The target was a bacterial 2Fe-2S ferredoxin-type domain-containing protein.

Target sequence: MFENVLNFFIKKDKHFVANVVNANKTLKVRRGEKLLTAALENGIKWPHYCRVGSCGTCRCKLLEGKIRPLTDFGYVLGAEQLKEGYILACQSILKSEIKVELNFKQKRIRRTKI

Starting nanobody, numbered sequentially along the chain: EVQLQASGGGLVQPGGSLRLSCAASGISLSIYTTSWYRQAPGKQREVVATIFVAGTTKYQDSVEGRFTISRDMAKNTVYLQMNSLKPEDTAVYFCNAESQYDDDDEYWGQGTQVTVSS

Predicted complex (target, then binder):
Amino acid sequence: MFENVLNFFIKKDKHFVANVVNANKTLKVRRGEKLLTAALENGIKWPHYCRVGSCGTCRCKLLEGKIRPLTDFGYVLGAEQLKEGYILACQSILKSEIKVELNFKQKRIRRTKI
Amino acid sequence: EVQLQASGGGLVQPGGSLRLSCAASGISLSIYTTSWYRQAPGKQREVVATIFVAGTTKYQDSVEGRFTISRDMAKNTVYLQMNSLKPEDTAVYFCNAESQYDDDDEYWGQGTQVTVSS
Repeated sequence: MFENVLNFFIKKDKHFVANVVNANKTLKVRRGEKLLTAALENGIKWPHYCRVGSCGTCRCKLLEGKIRPLTDFGYVLGAEQLKEGYILACQSILKSEIKVELNFKQKRIRRTKI
Repeated sequence: EVQLQASGGGLVQPGGSLRLSCAASGISLSIYTTSWYRQAPGKQREVVATIFVAGTTKYQDSVEGRFTISRDMAKNTVYLQMNSLKPEDTAVYFCNAESQYDDDDEYWGQGTQVTVSS
């Protein structure tokens, strides 16, 4: 019982490392912290616009690792982008150390009208 | 229903080669992280090779340079090409498909025996 309480406190302080491999940059992402928030706090000029997962501007390619999505990325990312491993940094919680590829010049995704 | 069907194991001499196949049905491997694991008698199951959704590969140090993981998405199949096999590669090999999201979506194939012996 005591060990479970201690593990809870240790896990609250735990962080994961995110590697932006094509920029040769690393950053610490706290447990429960959104990837985009951590990136901006670490001075990385990560493309963003809406910050709520509706525009796709914060997308990056997940090369290695695991995340918890806060929204259904399929509402913004197309089937081909999902198959290429894209995630939305503004709506991702890290569940492991990750490696990502980021296009620093990317623009928002335009929706096809129905 | 989801099925992963592993095959291609066998008996081979040291220095030989084998190609393992894992054919999936009920899911598209294009959106899963897929891995090969192996388990020798009396040992814990260990990851040997992984191919991520983005196509990035990662290998256990002991097999890097000898083993190659690959995918054929038209056949919904993942492969493990094993070259320069050694007696220590003797194990039951399992394929695994796991979501890159933390949602417990994970599937295992049946094992296929690889035996490396002179």

All structures and binding outcomes described here were computed, and none was measured.

## Design 1: I31V+F52L

I31V+F52L made the modelled interaction much weaker than that of the starting nanobody, which remained the baseline. Binder Ile31 in CDR1 had rested against target Lys83, and Phe52 in CDR2 against target Leu63 and Glu64. Both replacements were smaller and may have given up useful packing, but the mutant could not be placed reliably on the target.

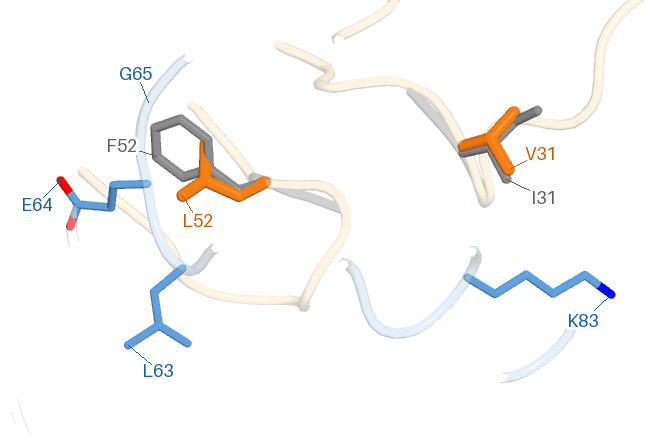
I31V+F52L is overlaid on the earlier pose, with old side chains gray, new ones orange, and target Leu63, Glu64, Gly65 and Lys83 blue. The close-ups each come from a single predicted structure, whose polar contacts are dashed; the text goes by what most predictions agree on, which may be fewer bonds.

## Design 2: Y101P

With Y101P, the modelled interaction weakened sharply. Binder Tyr101 in CDR3 had covered a nonpolar patch formed by target Ile67, Pro69 and Phe73. Proline removes the aromatic ring and restricts the backbone, and without a dependable pose these effects could not be separated.

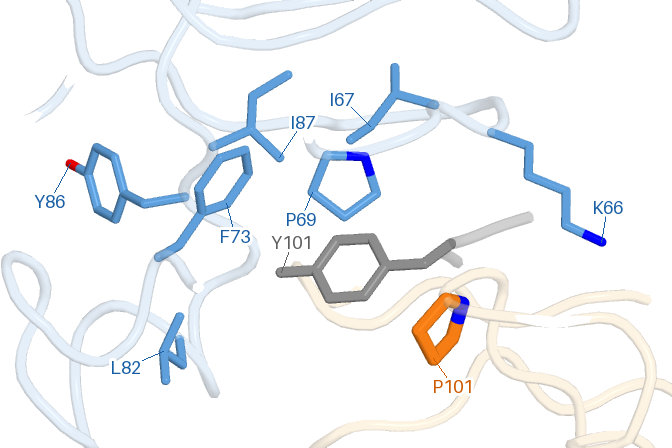
Y101P is laid onto the earlier pose near target Ile67, Pro69 and Phe73.

## Design 3: F52L+Y101K

F52L+Y101K gave a far weaker modelled interaction and no trustworthy pose. The binder lost the rings that had met target Leu63 and Glu64 and the patch around Phe73. A charged lysine probably suited that greasy patch poorly, although it was not tested alone.

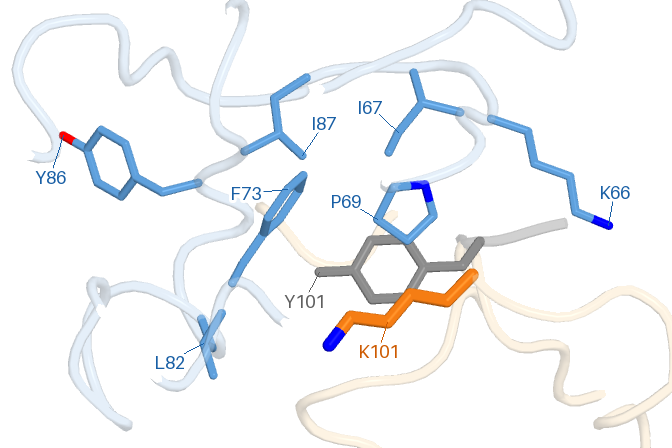
Y101K is superimposed on the earlier pose beside target Ile67, Pro69 and Phe73.

## Design 4: S30Y+F52R

The modelled interaction became much weaker with S30Y+F52R. Binder Ser30 had sat against target Lys83, where tyrosine would need more room. Arginine at binder position 52 might in principle have paired with target Glu64, but no convincing arrangement emerged to support that idea.

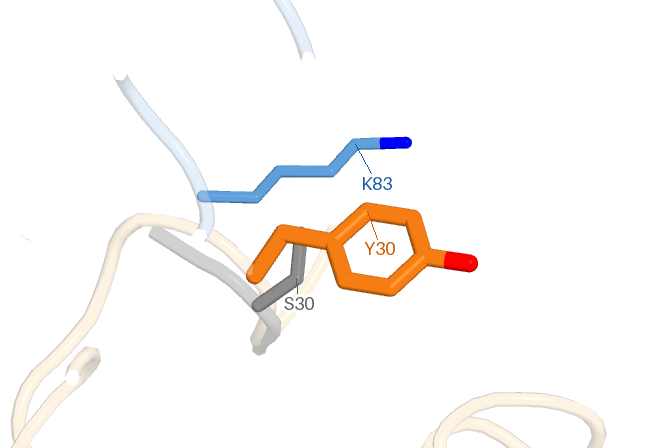
S30Y is shown on the earlier pose next to target Lys83.

## Design 5: F52L

F52L alone greatly weakened the modelled interaction and left the binder's placement uncertain. Leucine is hydrophobic too, so the contact with target Leu63 and Glu64 seemed to need the broad, flat face of a ring. This mutation could have accounted for designs 1 and 3, which therefore said little about I31V or Y101K.

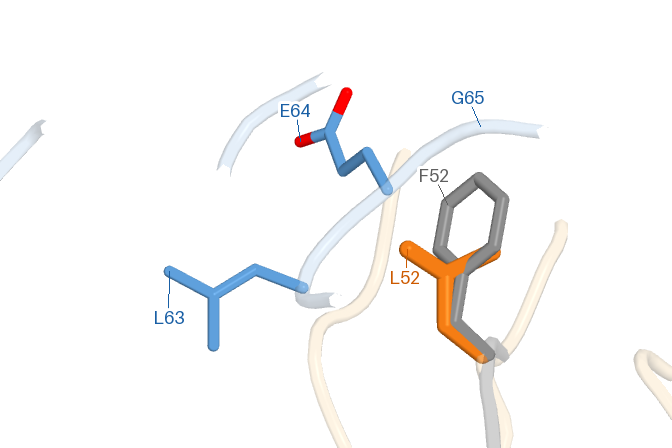
F52L is overlaid on the earlier pose beside target Leu63, Glu64 and Gly65.

## Design 6: S28D+I31Y

S28D+I31Y strengthened the modelled interaction and became the baseline. Binder Ser28 had made no lasting contact, whereas Asp28 grazed target Lys83, and Tyr31 lay against that lysine as isoleucine had. An acid near lysine's charged tip and a ring along its hydrocarbon stem were both plausible gains, but neither was isolated.

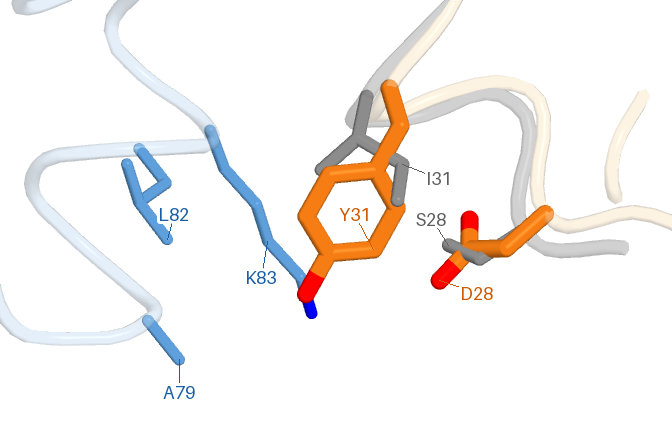
S28D+I31Y is shown with target Ala79, Leu82 and Lys83.

## Design 7: S99T+Q100L

S99T+Q100L left the modelled interaction about unchanged and was not kept. Binder position 99 still only brushed target Lys66. Leu100 preserved glutamine's contact with target Leu62 and its backbone hydrogen bond to Ile67, and also reached Gly85. Binder Tyr31 gained contact with target Leu82, and Tyr101 a backbone hydrogen bond to target Lys66, yet these additions brought no evident benefit.

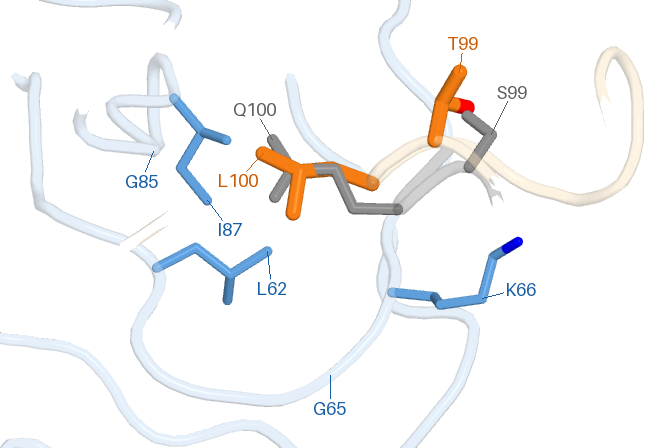
S99T+Q100L appears beside target Leu62, Lys66 and Gly85.

## Design 8: Y31K+S99T+D102Q

Under Y31K+S99T+D102Q, the modelled interaction grew far weaker. Binder Lys31 lost tyrosine's contact with target Lys83, perhaps because like charges repel. Binder Asp102 had formed a salt bridge with target Lys95, touched Arg68 and hydrogen-bonded backbone to backbone with Ile67, whereas neutral Gln102 merely skimmed target residues 66 to 68. Binder Thr99 stayed marginal, making the charge changes the likelier causes.

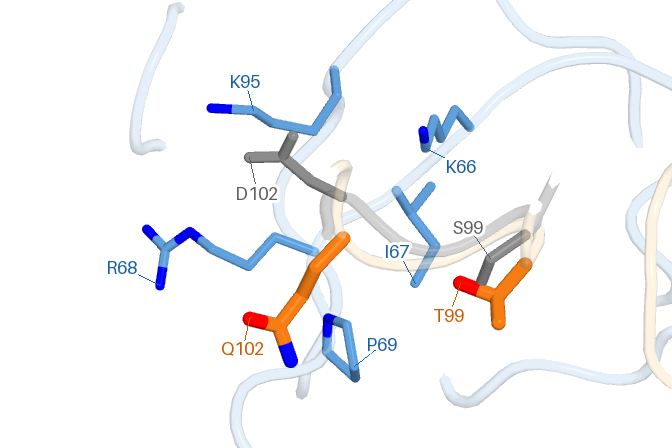
S99T+D102Q is drawn with target Lys66, Ile67, Arg68 and Lys95.

## Design 9: Y101F+D102E

Y101F+D102E produced a stronger modelled interaction, and both mutations were carried forward. In the previous baseline, binder Tyr101 had touched target Ile67 and Pro69, while Phe101 also reached Phe73 and Ile87. The longer Glu102 retained aspartate's contacts and added a salt bridge to target Arg68. Fuller nonpolar packing, better charge pairing or both could have been responsible.

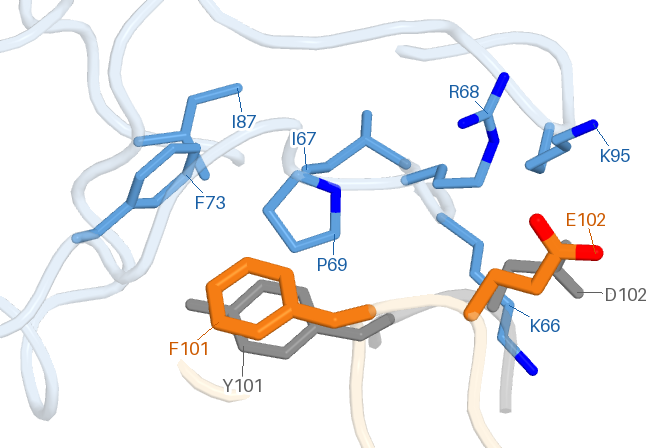
Y101F+D102E is shown among target Ile67, Arg68, Phe73, Ile87 and Lys95.

## Design 10: Q100P

The modelled interaction got stronger with Q100P, which joined the baseline. Binder Pro100 gave up glutamine's contact with target Leu62 but kept the backbone hydrogen bond to Ile67, something proline can do through its carbonyl. The contacts did not explain the gain, though proline may have stiffened CDR3 in a useful shape.

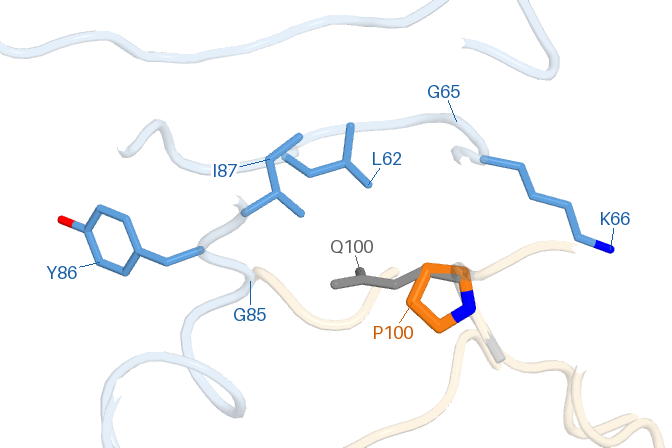
Q100P appears near target Leu62, Lys66 and Gly85.

## Design 11: D28Y+A54N+E102Y

D28Y+A54N+E102Y weakened the modelled interaction severely, leaving no reliable pose. In the baseline, binder Asp28 and Glu102 had formed salt bridges with target Lys83 and Lys95, respectively, which tyrosines could not replace. Binder Ala54, nestled against target Lys61 and Leu63, also became larger and more polar. Losing the acids was a plausible but unproven cause.

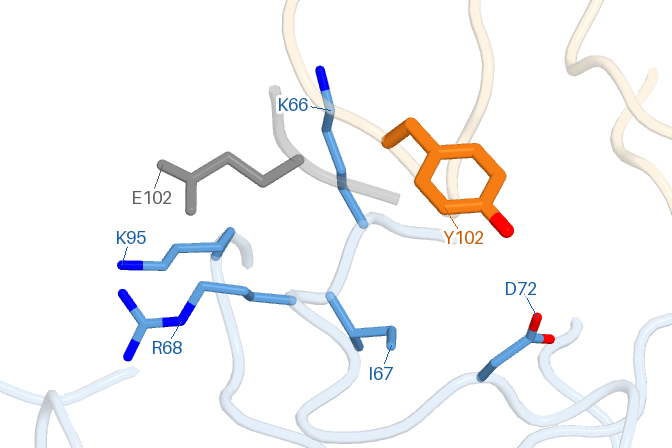
E102Y is laid onto the earlier pose near target Ile67, Arg68 and Lys95.

## Design 12: Y31K+F52Q+F101Y

Y31K+F52Q+F101Y led to a much weaker modelled interaction, with the binder's position unresolved. It removed the rings that had met target Leu82 and Lys83 (from Tyr31) and Leu63 and Glu64 (from Phe52). Those losses seemed likelier causes than the return of binder Tyr101, which earlier baselines had accommodated.

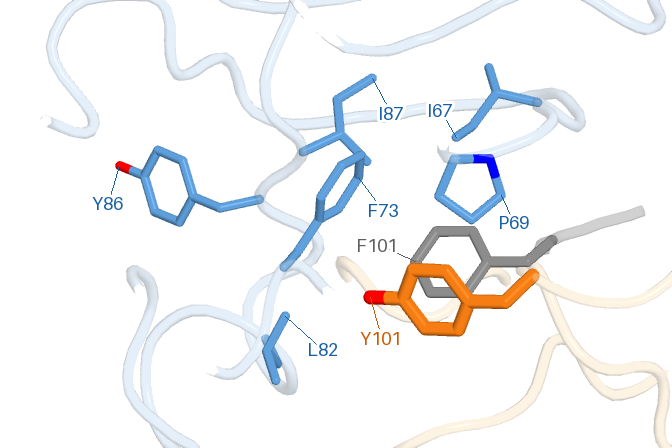
F101Y is superimposed on the earlier pose among target Ile67, Pro69 and Phe73.

## Design 13: F52W+E98D+F101Y

F52W+E98D+F101Y made the modelled interaction stronger and set a new baseline. Binder Trp52 kept the contacts with target Leu63 and Glu64 and extended to Gly65, hydrogen-bonding to its backbone. Binder Asp98 preserved the salt bridge to target Lys66.

Binder Tyr101 stayed on target Phe73 but exchanged Ile67 and Pro69 for Leu82 and Tyr86, whose backbones offered partners for its hydroxyl. Meanwhile, binder Pro100 and Glu102 lost their backbone bonds to target Ile67, Thr56 took over from Ala54 against target Leu63, and Asp103 met target Arg68. The new hydrogen bonds may have outweighed the losses, but no single mutation could be credited.

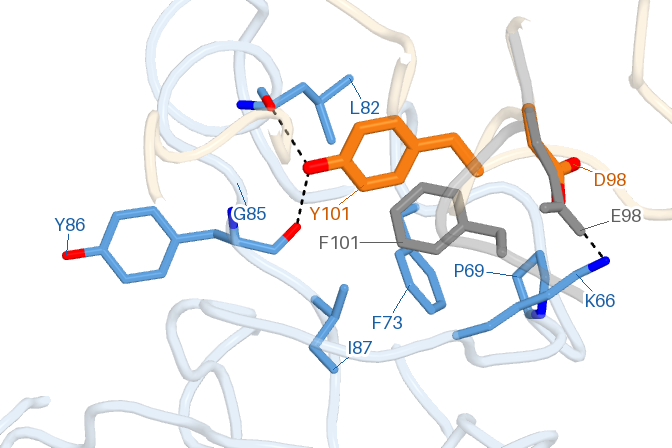
E98D+F101Y is shown near target Lys66, Phe73, Leu82 and Tyr86, with the old binder laid onto the new pose.

## Design 14: P100F

After P100F, the modelled interaction was far weaker. Binder Pro100 had made only glancing contacts, whereas Phe100 pressed against target Leu62, Gly85 and Ile87. However, neighbouring Tyr101 lost its packing against target Leu82 and its hydrogen bonds to Leu82 and Tyr86. The added ring apparently disturbed a more valuable interaction.

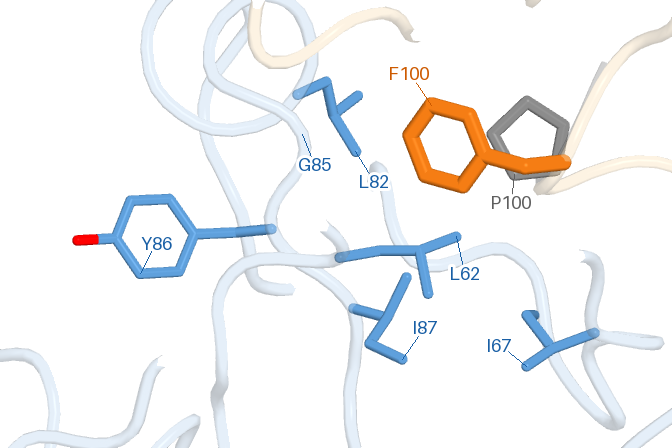
P100F is drawn with target Leu62, Leu82, Gly85 and Ile87.

## Design 15: Y101W

Y101W weakened the modelled interaction greatly. Binder Trp101 touched target Ile67, Pro69 and Leu82, but lacked tyrosine's hydrogen bonds and its contacts with Phe73 and Tyr86. Binder Trp52 also lost its hold on target Gly65. Backbone bonds gained with target Lys66 and Ile67 did not compensate, suggesting that tyrosine's size and hydroxyl fitted this site better.

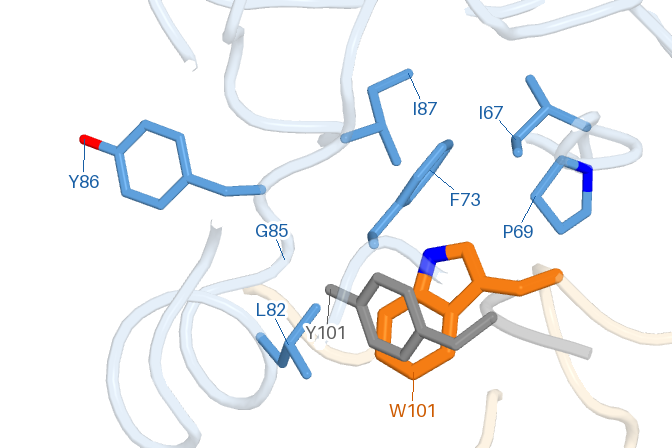
Y101W appears among target Ile67, Pro69, Phe73, Leu82 and Tyr86.

## Design 16: K58T

With K58T, the modelled interaction held roughly steady, and the baseline was retained. Binder Thr58 in CDR2 settled against target Glu64, which lysine had scarcely reached. Elsewhere, binder Trp52 lost its hydrogen bond to target Gly65 and Asp98 its salt bridge to target Lys66, so gains and losses may have cancelled.

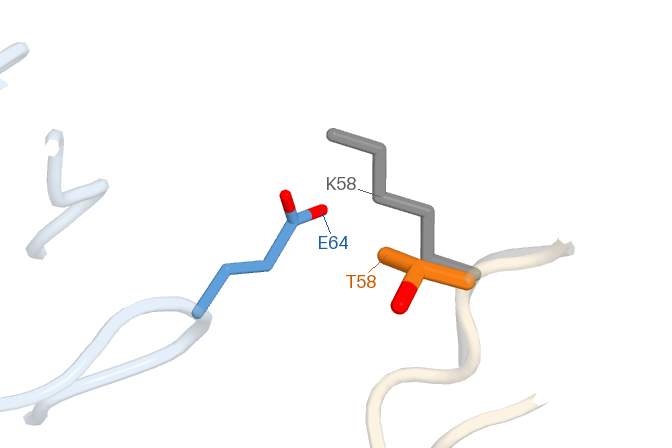
K58T is shown beside target Glu64.

## The final design

Design 13 was the best overall, with a far stronger modelled interaction than the start and a confidently predicted interface. It carried S28D+I31Y+F52W+E98D+Q100P+D102E, with position 101 restored to tyrosine.

Final sequence: EVQLQASGGGLVQPGGSLRLSCAASGIDLSYYTTSWYRQAPGKQREVVATIWVAGTTKYQDSVEGRFTISRDMAKNTVYLQMNSLKPEDTAVYFCNADSPYEDDDEYWGQGTQVTVSS

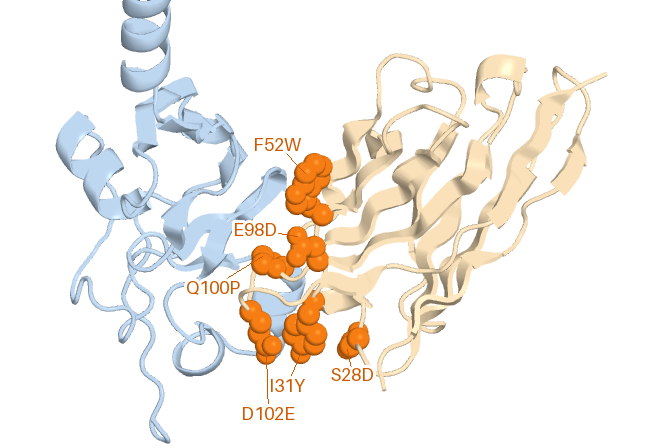
The final complex is shown with the target pale blue, the binder pale orange and side chains that differ from the start as orange spheres.

## What the predictions favored

The predictions favored aromatic side chains at binder positions 31, 52 and 101: tyrosine against target Leu82 and Lys83, tryptophan along target Leu63 to Gly65, and tyrosine among target Phe73, Leu82 and Tyr86. Phenylalanine also served at 52 and 101, though its side chain cannot hydrogen-bond to the target's backbone.

Around these rings, acids at binder positions 28 and 98 paired with target Lys83 and Lys66. An acid at 102 paired with target Lys95 in earlier baselines, but was not a steady contact in the final pose. Proline was preferred at 100, while binder Ser30, Val53, Ala54, Thr56 and Asp103 supplied supporting contacts.

The clearest choices to avoid were leucine at 52, phenylalanine at 100, and proline or tryptophan at 101. Lysine at 31 or 101, arginine or glutamine at 52, and removal of the acids at 28 or 102 also accompanied much weaker predicted binding, although each was tested only alongside other mutations.